A surface crowded with both acidic and basic side chains poses a chemical problem: a binder must shed water from those charges, keep like charges apart and fit the nonpolar patches between them. The site here is such a surface, largely helical, on a DUF7344 domain-containing protein from Natrialba. The binder is an antibody Fv.

Target sequence: MDNWEGMFLDSVYDMLSETRCRYVLYHLNEVEETTVKELARVVTRREQDKPDEDNVTISLIHDHLPRLAGVGVIDYERANGTVETTDRFDPARETIERSKRTELEGGSSSTELTENR

Starting design: VH: DVQLQESGPSLVKPSQTLSLTCSVTGDSVGKGGWSWIRKFPGNRLEYMGYVDYFGDTIYNPSLKSRISITRDTSKNQYYLDLNSVTTEDTATYYCANLNLRYWGQGTLVTVSA VL: DIVLTQSPATLSVTPGNSVSLSCRASQSVDISLHWYQQKSHESPRLLIKFASKLASGIPSRFSGSGSGTDFTLSINSVETEDFGMYFCQQSDEEPRTFGGGTKLEIK

Predicted complex (target, then binder):
Amino acid sequence: MDNWEGMFLDSVYDMLSETRCRYVLYHLNEVEETTVKELARVVTRREQDKPDEDNVTISLIHDHLPRLAGVGVIDYERANGTVETTDRFDPARETIERSKRTELEGGSSSTELTENR
Amino acid sequence: DVQLQESGPSLVKPSQTLSLTCSVTGDSVGKGGWSWIRKFPGNRLEYMGYVDYFGDTIYNPSLKSRISITRDTSKNQYYLDLNSVTTEDTATYYCANLNLRYWGQGTLVTVSA
Amino acid sequence: DIVLTQSPATLSVTPGNSVSLSCRASQSVDISLHWYQQKSHESPRLLIKFASKLASGIPSRFSGSGSGTDFTLSINSVETEDFGMYFCQQSDEEPRTFGGGTKLEIK
């Protein structure tokens, strides 16, 4: 097994270490294709401090989406603002799902989990 | 593959609450987002709202005070409640996943005295 | 709410001919415009995503174009199984909205 797979896994954990990247990845795991505008709405609604949606959009365009695309897990078409998962996203899905379950159930940064929150 | 099936009453009286269930197989209700859509007589479609992965809801403002979408992960179901119905709520109701790739078969609900 | 106006309301066509269906948005939806087919007694079926991307399993005689406010669904060489209702849908802003539909029928 070559070193590329180890570097890829490191990149996956690096992406998951950032709250905004996590919410982007969680949404993409659900829908597989989306837009920067939809991602900004999702992130803004989800983050605790209720950030300004325009500022979220700027950070997605200039920071988070280019970095995720650089890892190869998404295709980001800046001209039309589309984002879709790649085949390289698939090996990361189980790790993303575990992170999602932990974040939803972890307690300290989220509300207590019940069926109807 | 993911399958969705609506169930509930086919006839509801005005002023009552319309309650529908969507049963999901092939995926976990807790892992994704889930929608309700309705089609009125005359082929007009309305996106009613959805519940997302975290359990947060987004509702069409035209329905905001009347609509509730909830889920039960232990039964792998999600629900629509629409209160204070009128004859104008007569429609075929569909459940679907968030990106509208998978749809239920639809259930006709008639609101009549 | 973003209003999507579809035209014509009804389109009669002889199988083998080509048609174009129009969807016009009341404000820009960029490319967040999707097309669905609904045949009698069936649930809607996704045809085109994001203005121009063909959905999985959809025949290549279907295509979509446009951005902003004006969108077109084209069907080259209409087949008998293509008759039914066609709806556009926008996901650019909440609430998500549908167009009023175009009925495609045999001439």

Every structure and outcome here is computed by a model, with nothing measured in a lab. Numbering runs sequentially along each chain rather than following an antibody scheme. Binder residues are marked heavy or light, and unmarked residues belong to the target.

## Candidate 1: polar to aromatic

What does heavy Asp52Trp + Asp56Tyr + Asn99Phe do to the starting design? The CDR-H2 aspartates form salt bridges with Arg45 and Arg46 respectively, and the CDR-H3 asparagine hydrogen-bonds to Val31's backbone.

The rank hardly changes, so the start remains the running best. In a shifted pose, heavy Trp52 lies against His27, Val31, Glu38 and Val42, heavy Tyr56 hydrogen-bonds to Arg45, and heavy Phe99 meets Val31. New packing may offset the lost polar bonds.

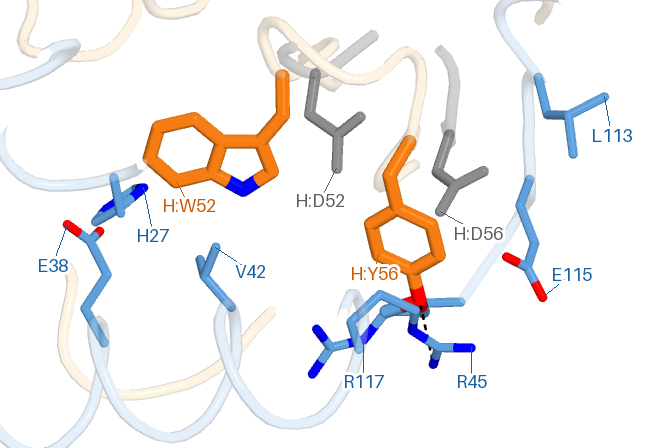
Heavy Asp52Trp + Asp56Tyr near His27, Glu38, Val42 and Arg45, with old side chains gray, new ones orange and target residues blue. In every panel, a dashed line is a polar contact in that particular model; the discussion ignores those that don't recur across predictions.

## Candidate 2: light position 31

In CDR-L1, light Ile31 rests on Asn80 and Thr82. How does light Ile31Ser fare?

The calculation has no preference, and the start stays. Serine makes no lasting contact, but the pose shifts and heavy Tyr53 reaches Tyr26 and His27, perhaps compensating.

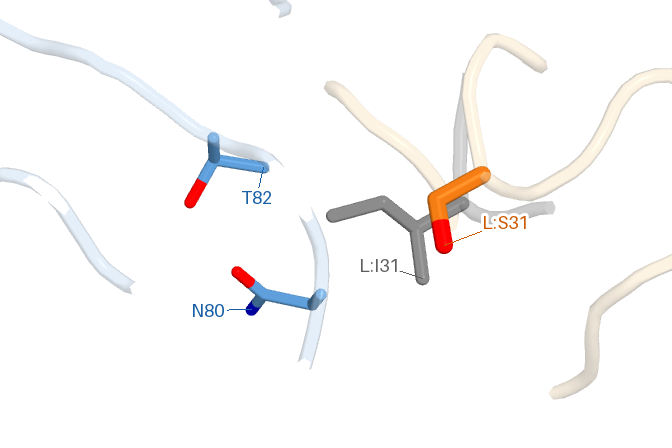
Light Ile31Ser with Asn80 and Thr82.

## Candidate 3: CDR-H1 and CDR-H2

Heavy Gly33 bonds through its backbone to Glu30, heavy Tyr53 touches Lys100, and heavy Ile58 touches Arg45. What follows from heavy Gly33Val + Tyr53Lys + Ile58Met?

This candidate is far less likely to bind, by the model, and is dropped. The model cannot place it confidently, so contacts offer no explanation. Crowding at the former glycine or repulsion from Lys100 is conceivable, but neither is isolated.

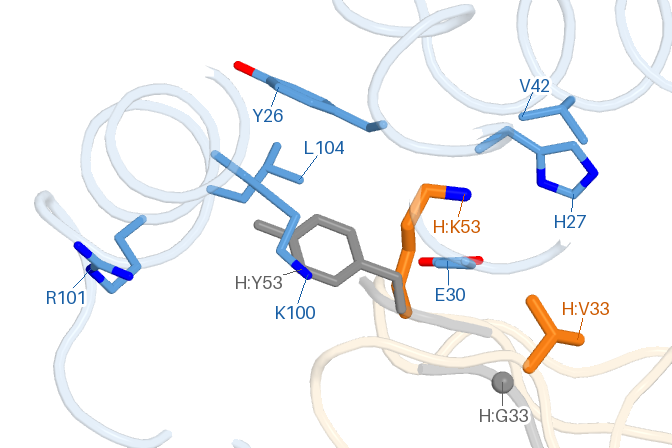
Heavy Tyr53Lys + Gly33Val near Tyr26, His27, Glu30 and Lys100.

## Candidate 4: CDR-L1 and CDR-L3

What about light Asp30Ser + Ser91Thr? The aspartate has no stable partner, while the serine makes a backbone hydrogen bond to Arg41.

The pair ranks higher and becomes the running best. Light Ser30 grazes Asn80, and light Thr91 keeps the Arg41 bond. These contacts explain little, though shedding an unpaired negative charge may help against an acid-rich protein.

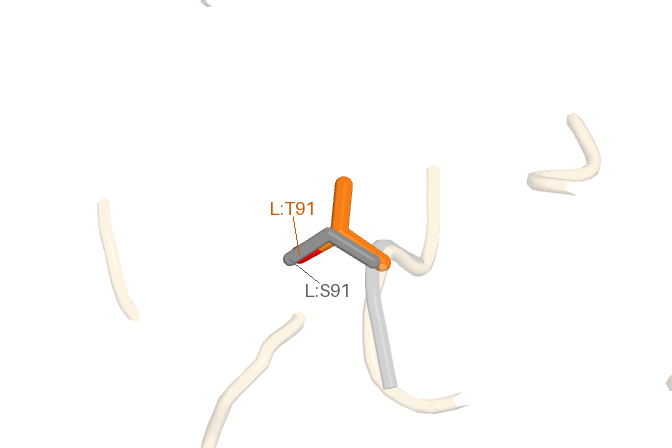
Light Ser91Thr, with no target residue close enough to be drawn.

## Candidate 5: rearranging charge

Heavy Lys31 sits near the like charge of Arg101, heavy Tyr50 brushes Arg45, and light Ile31 now touches Thr82. How does heavy Lys31Arg + heavy Tyr50Arg + light Ile31Val compare?

The calculation favors it, and all three substitutions carry forward. Heavy Arg31 makes a backbone hydrogen bond to Lys100, heavy Arg50 has no consistent partner, light Val31 meets Asn80, and light Lys49 gains packing on Glu33. Better seating of CDR-H1 is plausible, but the credit cannot be divided.

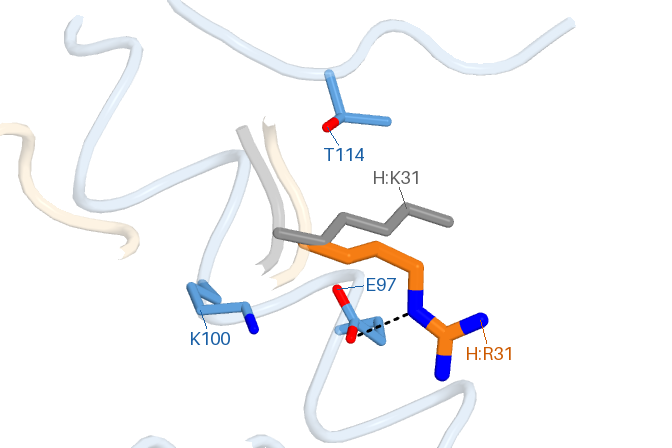
Heavy Lys31Arg with Glu97 and Lys100.

## Candidate 6: CDR-H1 and CDR-H3

What happens with heavy Gly30His + Asn99Trp? The glycine makes no regular contact, and the asparagine hydrogen-bonds to Val31's backbone.

The design is predicted to bind more weakly and is set aside. Heavy His30 finds no partner, while heavy Trp99 trades the hydrogen bond for packing on Glu30 and Val31. Candidate 1 gave up that bond without a net cost, so tryptophan's bulk or the loss of a flexible glycine may matter here.

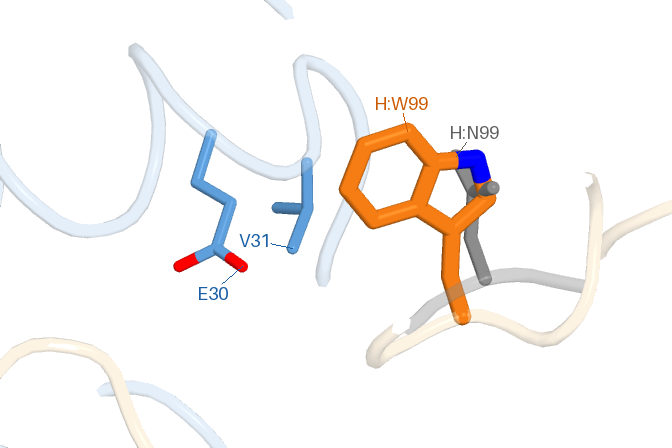
Heavy Asn99Trp with Glu30 and Val31.

## Candidate 7: heavy position 53

In the running best, heavy Tyr53 of CDR-H2 leans on Glu30. What does heavy Tyr53Val do?

It is predicted to bind more tightly and takes over as the running best. Valine packs against Tyr26 and Glu30, and its backbone hydrogen-bonds to Lys100. Heavy Gly30 also bonds to Lys100 and heavy Arg31 pairs with Glu30, although heavy Arg50 nears the like-charged Arg45. A smaller side chain probably lets both loops settle closer.

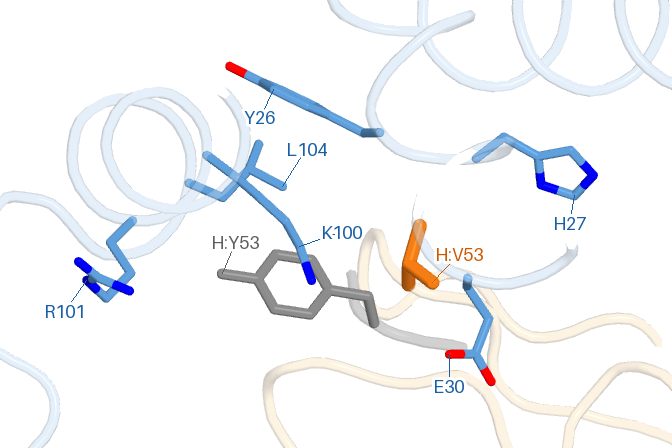
Heavy Tyr53Val with Tyr26, His27, Glu30 and Lys100.

## Candidate 8: heavy position 98

Heavy Leu98, in CDR-H3, covers Glu30 and Val31. How does heavy Leu98Phe rank?

It ranks lower, so leucine stays. The ring additionally reaches His27 and Glu38, but heavy Arg31 loses its Glu30 salt bridge, and both it and heavy Val53 lose their backbone bonds to Lys100. The extra bulk seems to push neighboring loops out of place.

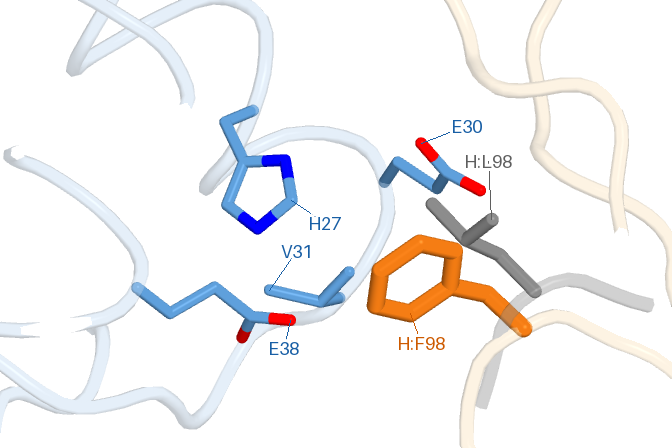
Heavy Leu98Phe with His27, Glu30, Val31 and Glu38.

## Candidate 9: acid to amide

What is the effect of light Asp92Asn? This CDR-L3 aspartate packs and forms a salt bridge with Lys37, and its backbone bonds to Arg41.

The model finds it about as likely to bind, and it is not adopted. The similarly shaped asparagine keeps everything but the salt bridge, suggesting that this charge adds little.

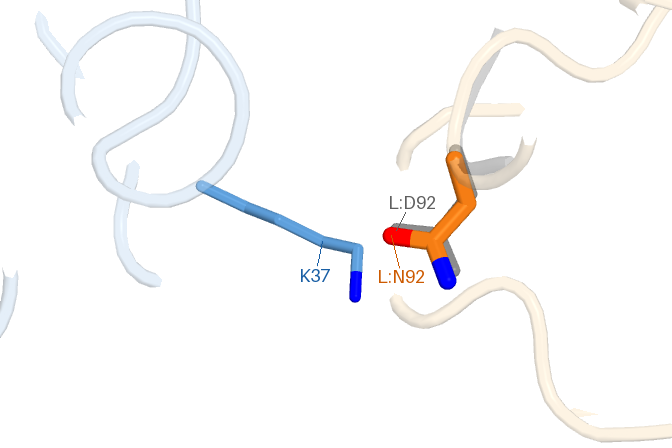
Light Asp92Asn with Lys37.

## Candidate 10: two charged residues

Heavy Arg31 pairs with Glu30, touches Glu97 and bonds through its backbone to Lys100, while heavy Asp56 touches Arg45 and pairs with Arg46. What comes of heavy Arg31Phe + Asp56Ser?

The rank is about level, leaving the running best in place. Heavy Phe31 keeps the backbone bond and spreads over Lys100, Arg101, Leu104 and Glu105, and heavy Ser56 still touches Arg45. That packing may balance the loss of both salt bridges, heavy Asp52's bridge to Arg45, and the Lys100 bonds of heavy Gly30 and heavy Val53.

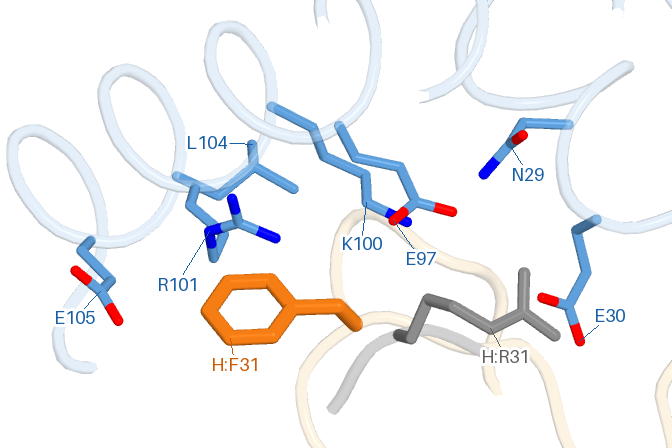
Heavy Arg31Phe with Glu30, Lys100, Arg101, Leu104 and Glu105.

## Candidate 11: heavy position 31

How does heavy Arg31Leu fare alone, replacing the same arginine that contacts Glu30, Glu97 and Lys100?

It is neither favored nor disfavored, and arginine stays. Leucine keeps the backbone bond and packs on Lys100, Arg101 and Glu105, while heavy Gly30 and heavy Val53 lose their Lys100 bonds. Contact with the carbon stems of charged residues can apparently stand in for polar bonds here.

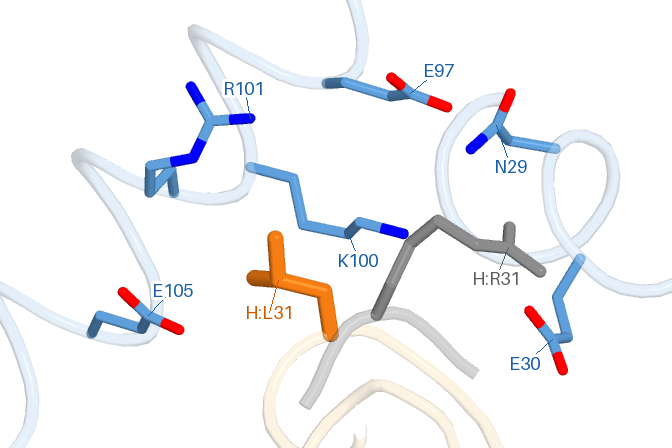
Heavy Arg31Leu with Glu30, Lys100, Arg101 and Glu105.

## Candidate 12: valine to alanine

Heavy Val53 packs on Tyr26 and Glu30, with a backbone bond to Lys100. What does heavy Val53Ala bring?

The calculation disfavors it, and valine is retained. Alanine makes backbone bonds to Glu30 and Lys100 and still touches Glu30, but no longer reaches Tyr26, and heavy Arg31 loses its salt bridge. A lone methyl group probably fills too little space.

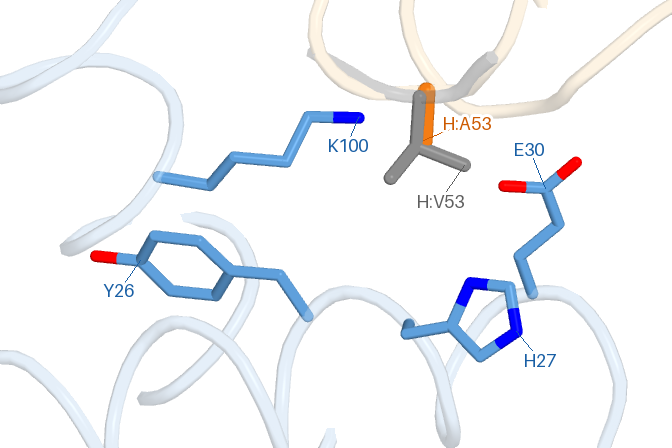
Heavy Val53Ala with Tyr26, His27, Glu30 and Lys100.

## Candidate 13: adding acids

What about heavy Val53Glu + light Ser32Ala + light Ala55Glu? The valine contacts Tyr26, Glu30 and Lys100, the serine skims Thr35, and the alanine has no steady partner.

Predicted binding is essentially unchanged, so none carries forward. Heavy Glu53 hydrogen-bonds to His27, packs on His27, Glu30 and Lys100, and keeps the backbone bond. This may offset losing Tyr26, heavy Gly30's Lys100 bond and heavy Arg31's salt bridge. Neither new light residue engages the target.

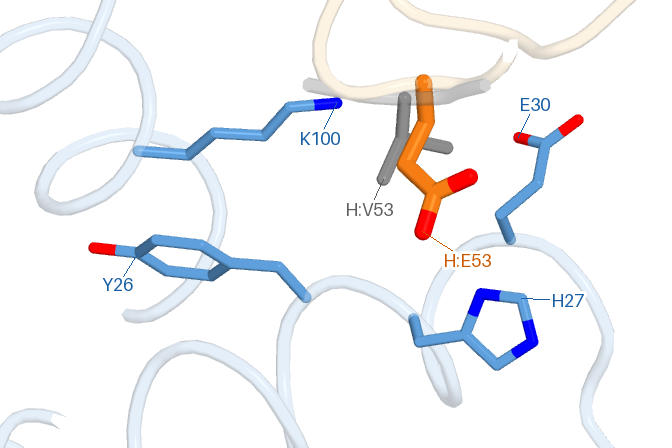
Heavy Val53Glu with Tyr26, His27, Glu30 and Lys100.

## Candidate 14: hydroxyls and a charge

Heavy Phe54 nestles among Tyr23, Tyr26, Val42 and Arg46, light Ser30 grazes Asn80, and light Phe50 lies along Glu33, Thr34 and Thr35. How does heavy Phe54Tyr + light Ser30Asp + light Phe50Tyr compare?

It ranks far lower and is discarded. Both tyrosines keep the old packing, and heavy Tyr54 adds Leu104 and a hydrogen bond to Tyr23's backbone. Light Asp30 is unpaired, heavy Val53 leaves Tyr26, and heavy Arg31 switches from Glu30 to Glu97. The contacts hardly explain so large a drop, though burying hydroxyls or restoring the charge removed in candidate 4 could contribute.

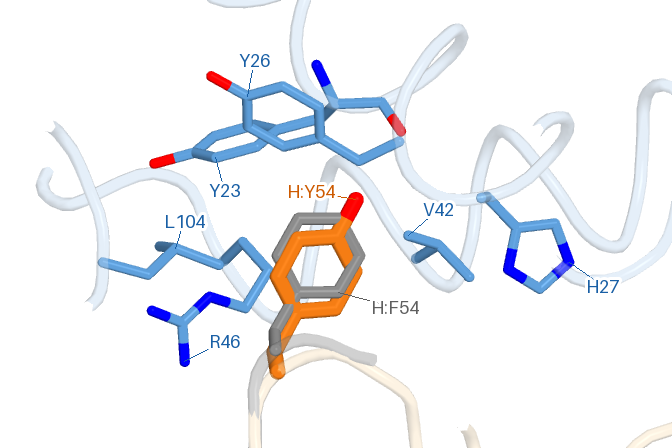
Heavy Phe54Tyr with Tyr23, Tyr26, Val42, Arg46 and Leu104.

## Candidate 15: redistributing bulk

What follows from heavy Gly32Arg + heavy Phe54Gly + light Val31Tyr? The glycine just reaches Glu30, the phenylalanine contacts Tyr23, Tyr26, Val42 and Arg46, and the valine touches Asn80.

By the model, binding is less likely, and the running best stands. Heavy Arg32 packs on Glu30 and light Tyr31 on Asn80, while heavy Gly54 holds no contact. Heavy Arg31 swings toward Glu97 and the like-charged Arg101. Vacating the aromatic patch is a likely cost, though it is not tested alone.

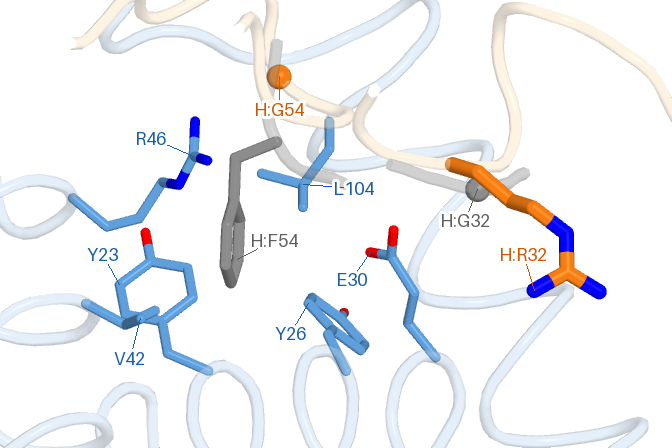
Heavy Phe54Gly + Gly32Arg with Tyr23, Tyr26, Glu30, Val42 and Arg46.

## Candidate 16: light position 50

In CDR-L2, light Phe50 lies on the strand residues Glu33, Thr34 and Thr35. What does light Phe50Met do?

The two rank about equally, and phenylalanine stays. Methionine only skims those residues and Thr82, light Lys53 gains packing on Glu33, and contacts with Asn80 and Arg117 lapse. A ring therefore appears optional here.

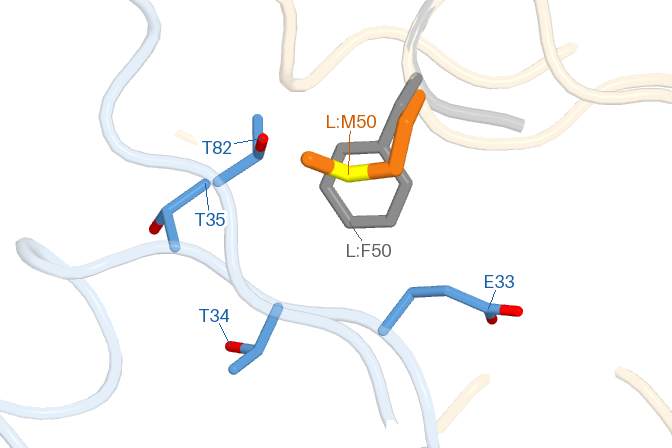
Light Phe50Met with Glu33, Thr34, Thr35 and Thr82.

## What this target wants

The overall best is candidate 7, which ranks far above the start and has a confidently predicted interface. It carries heavy Lys31Arg + Tyr50Arg + Tyr53Val and light Asp30Ser + Ile31Val + Ser91Thr.

Final design: VH: DVQLQESGPSLVKPSQTLSLTCSVTGDSVGRGGWSWIRKFPGNRLEYMGRVDVFGDTIYNPSLKSRISITRDTSKNQYYLDLNSVTTEDTATYYCANLNLRYWGQGTLVTVSA VL: DIVLTQSPATLSVTPGNSVSLSCRASQSVSVSLHWYQQKSHESPRLLIKFASKLASGIPSRFSGSGSGTDFTLSINSVETEDFGMYFCQQTDEEPRTFGGGTKLEIK

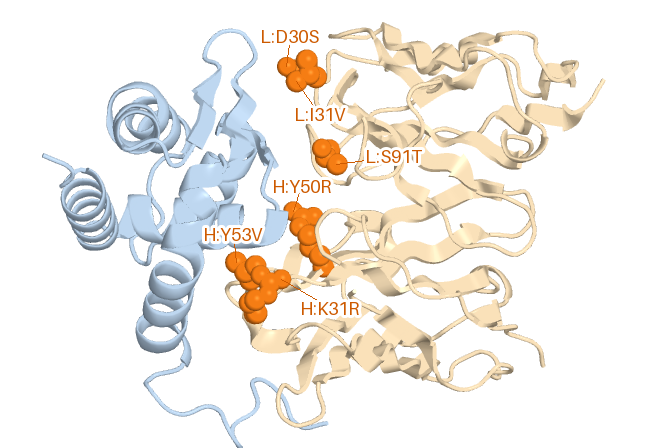
The final complex, with the target pale blue, the binder pale orange and side chains that differ from the start as orange spheres.

The predictions favor close-fitting heavy loops around Tyr26, Glu30, Val31 and Lys100. The clearest preferences are valine over tyrosine or alanine at heavy 53, and leucine over phenylalanine at heavy 98. Heavy 31 accepts arginine or a sizable hydrophobic residue, each keeping a backbone bond to Lys100. Grouped substitutions give weaker support for phenylalanine at heavy 54, against Tyr23, Tyr26, Val42 and Arg46, and for glycines at heavy 30, 32 and 33.

The light chain covers Glu33 to Thr35 with phenylalanine or methionine at position 50, and meets Lys37 and Arg41 with aspartate or asparagine at position 92. Salt bridges surround the modelled interface, including heavy Asp52 to Arg45, heavy Asp56 to Arg46 and light Arg96 to Glu38, but several prove exchangeable. The predictions argue against extra bulk at heavy 98, too little side chain at heavy 53 and, more tentatively, tryptophan at heavy 99 or an unpaired acid at light 30.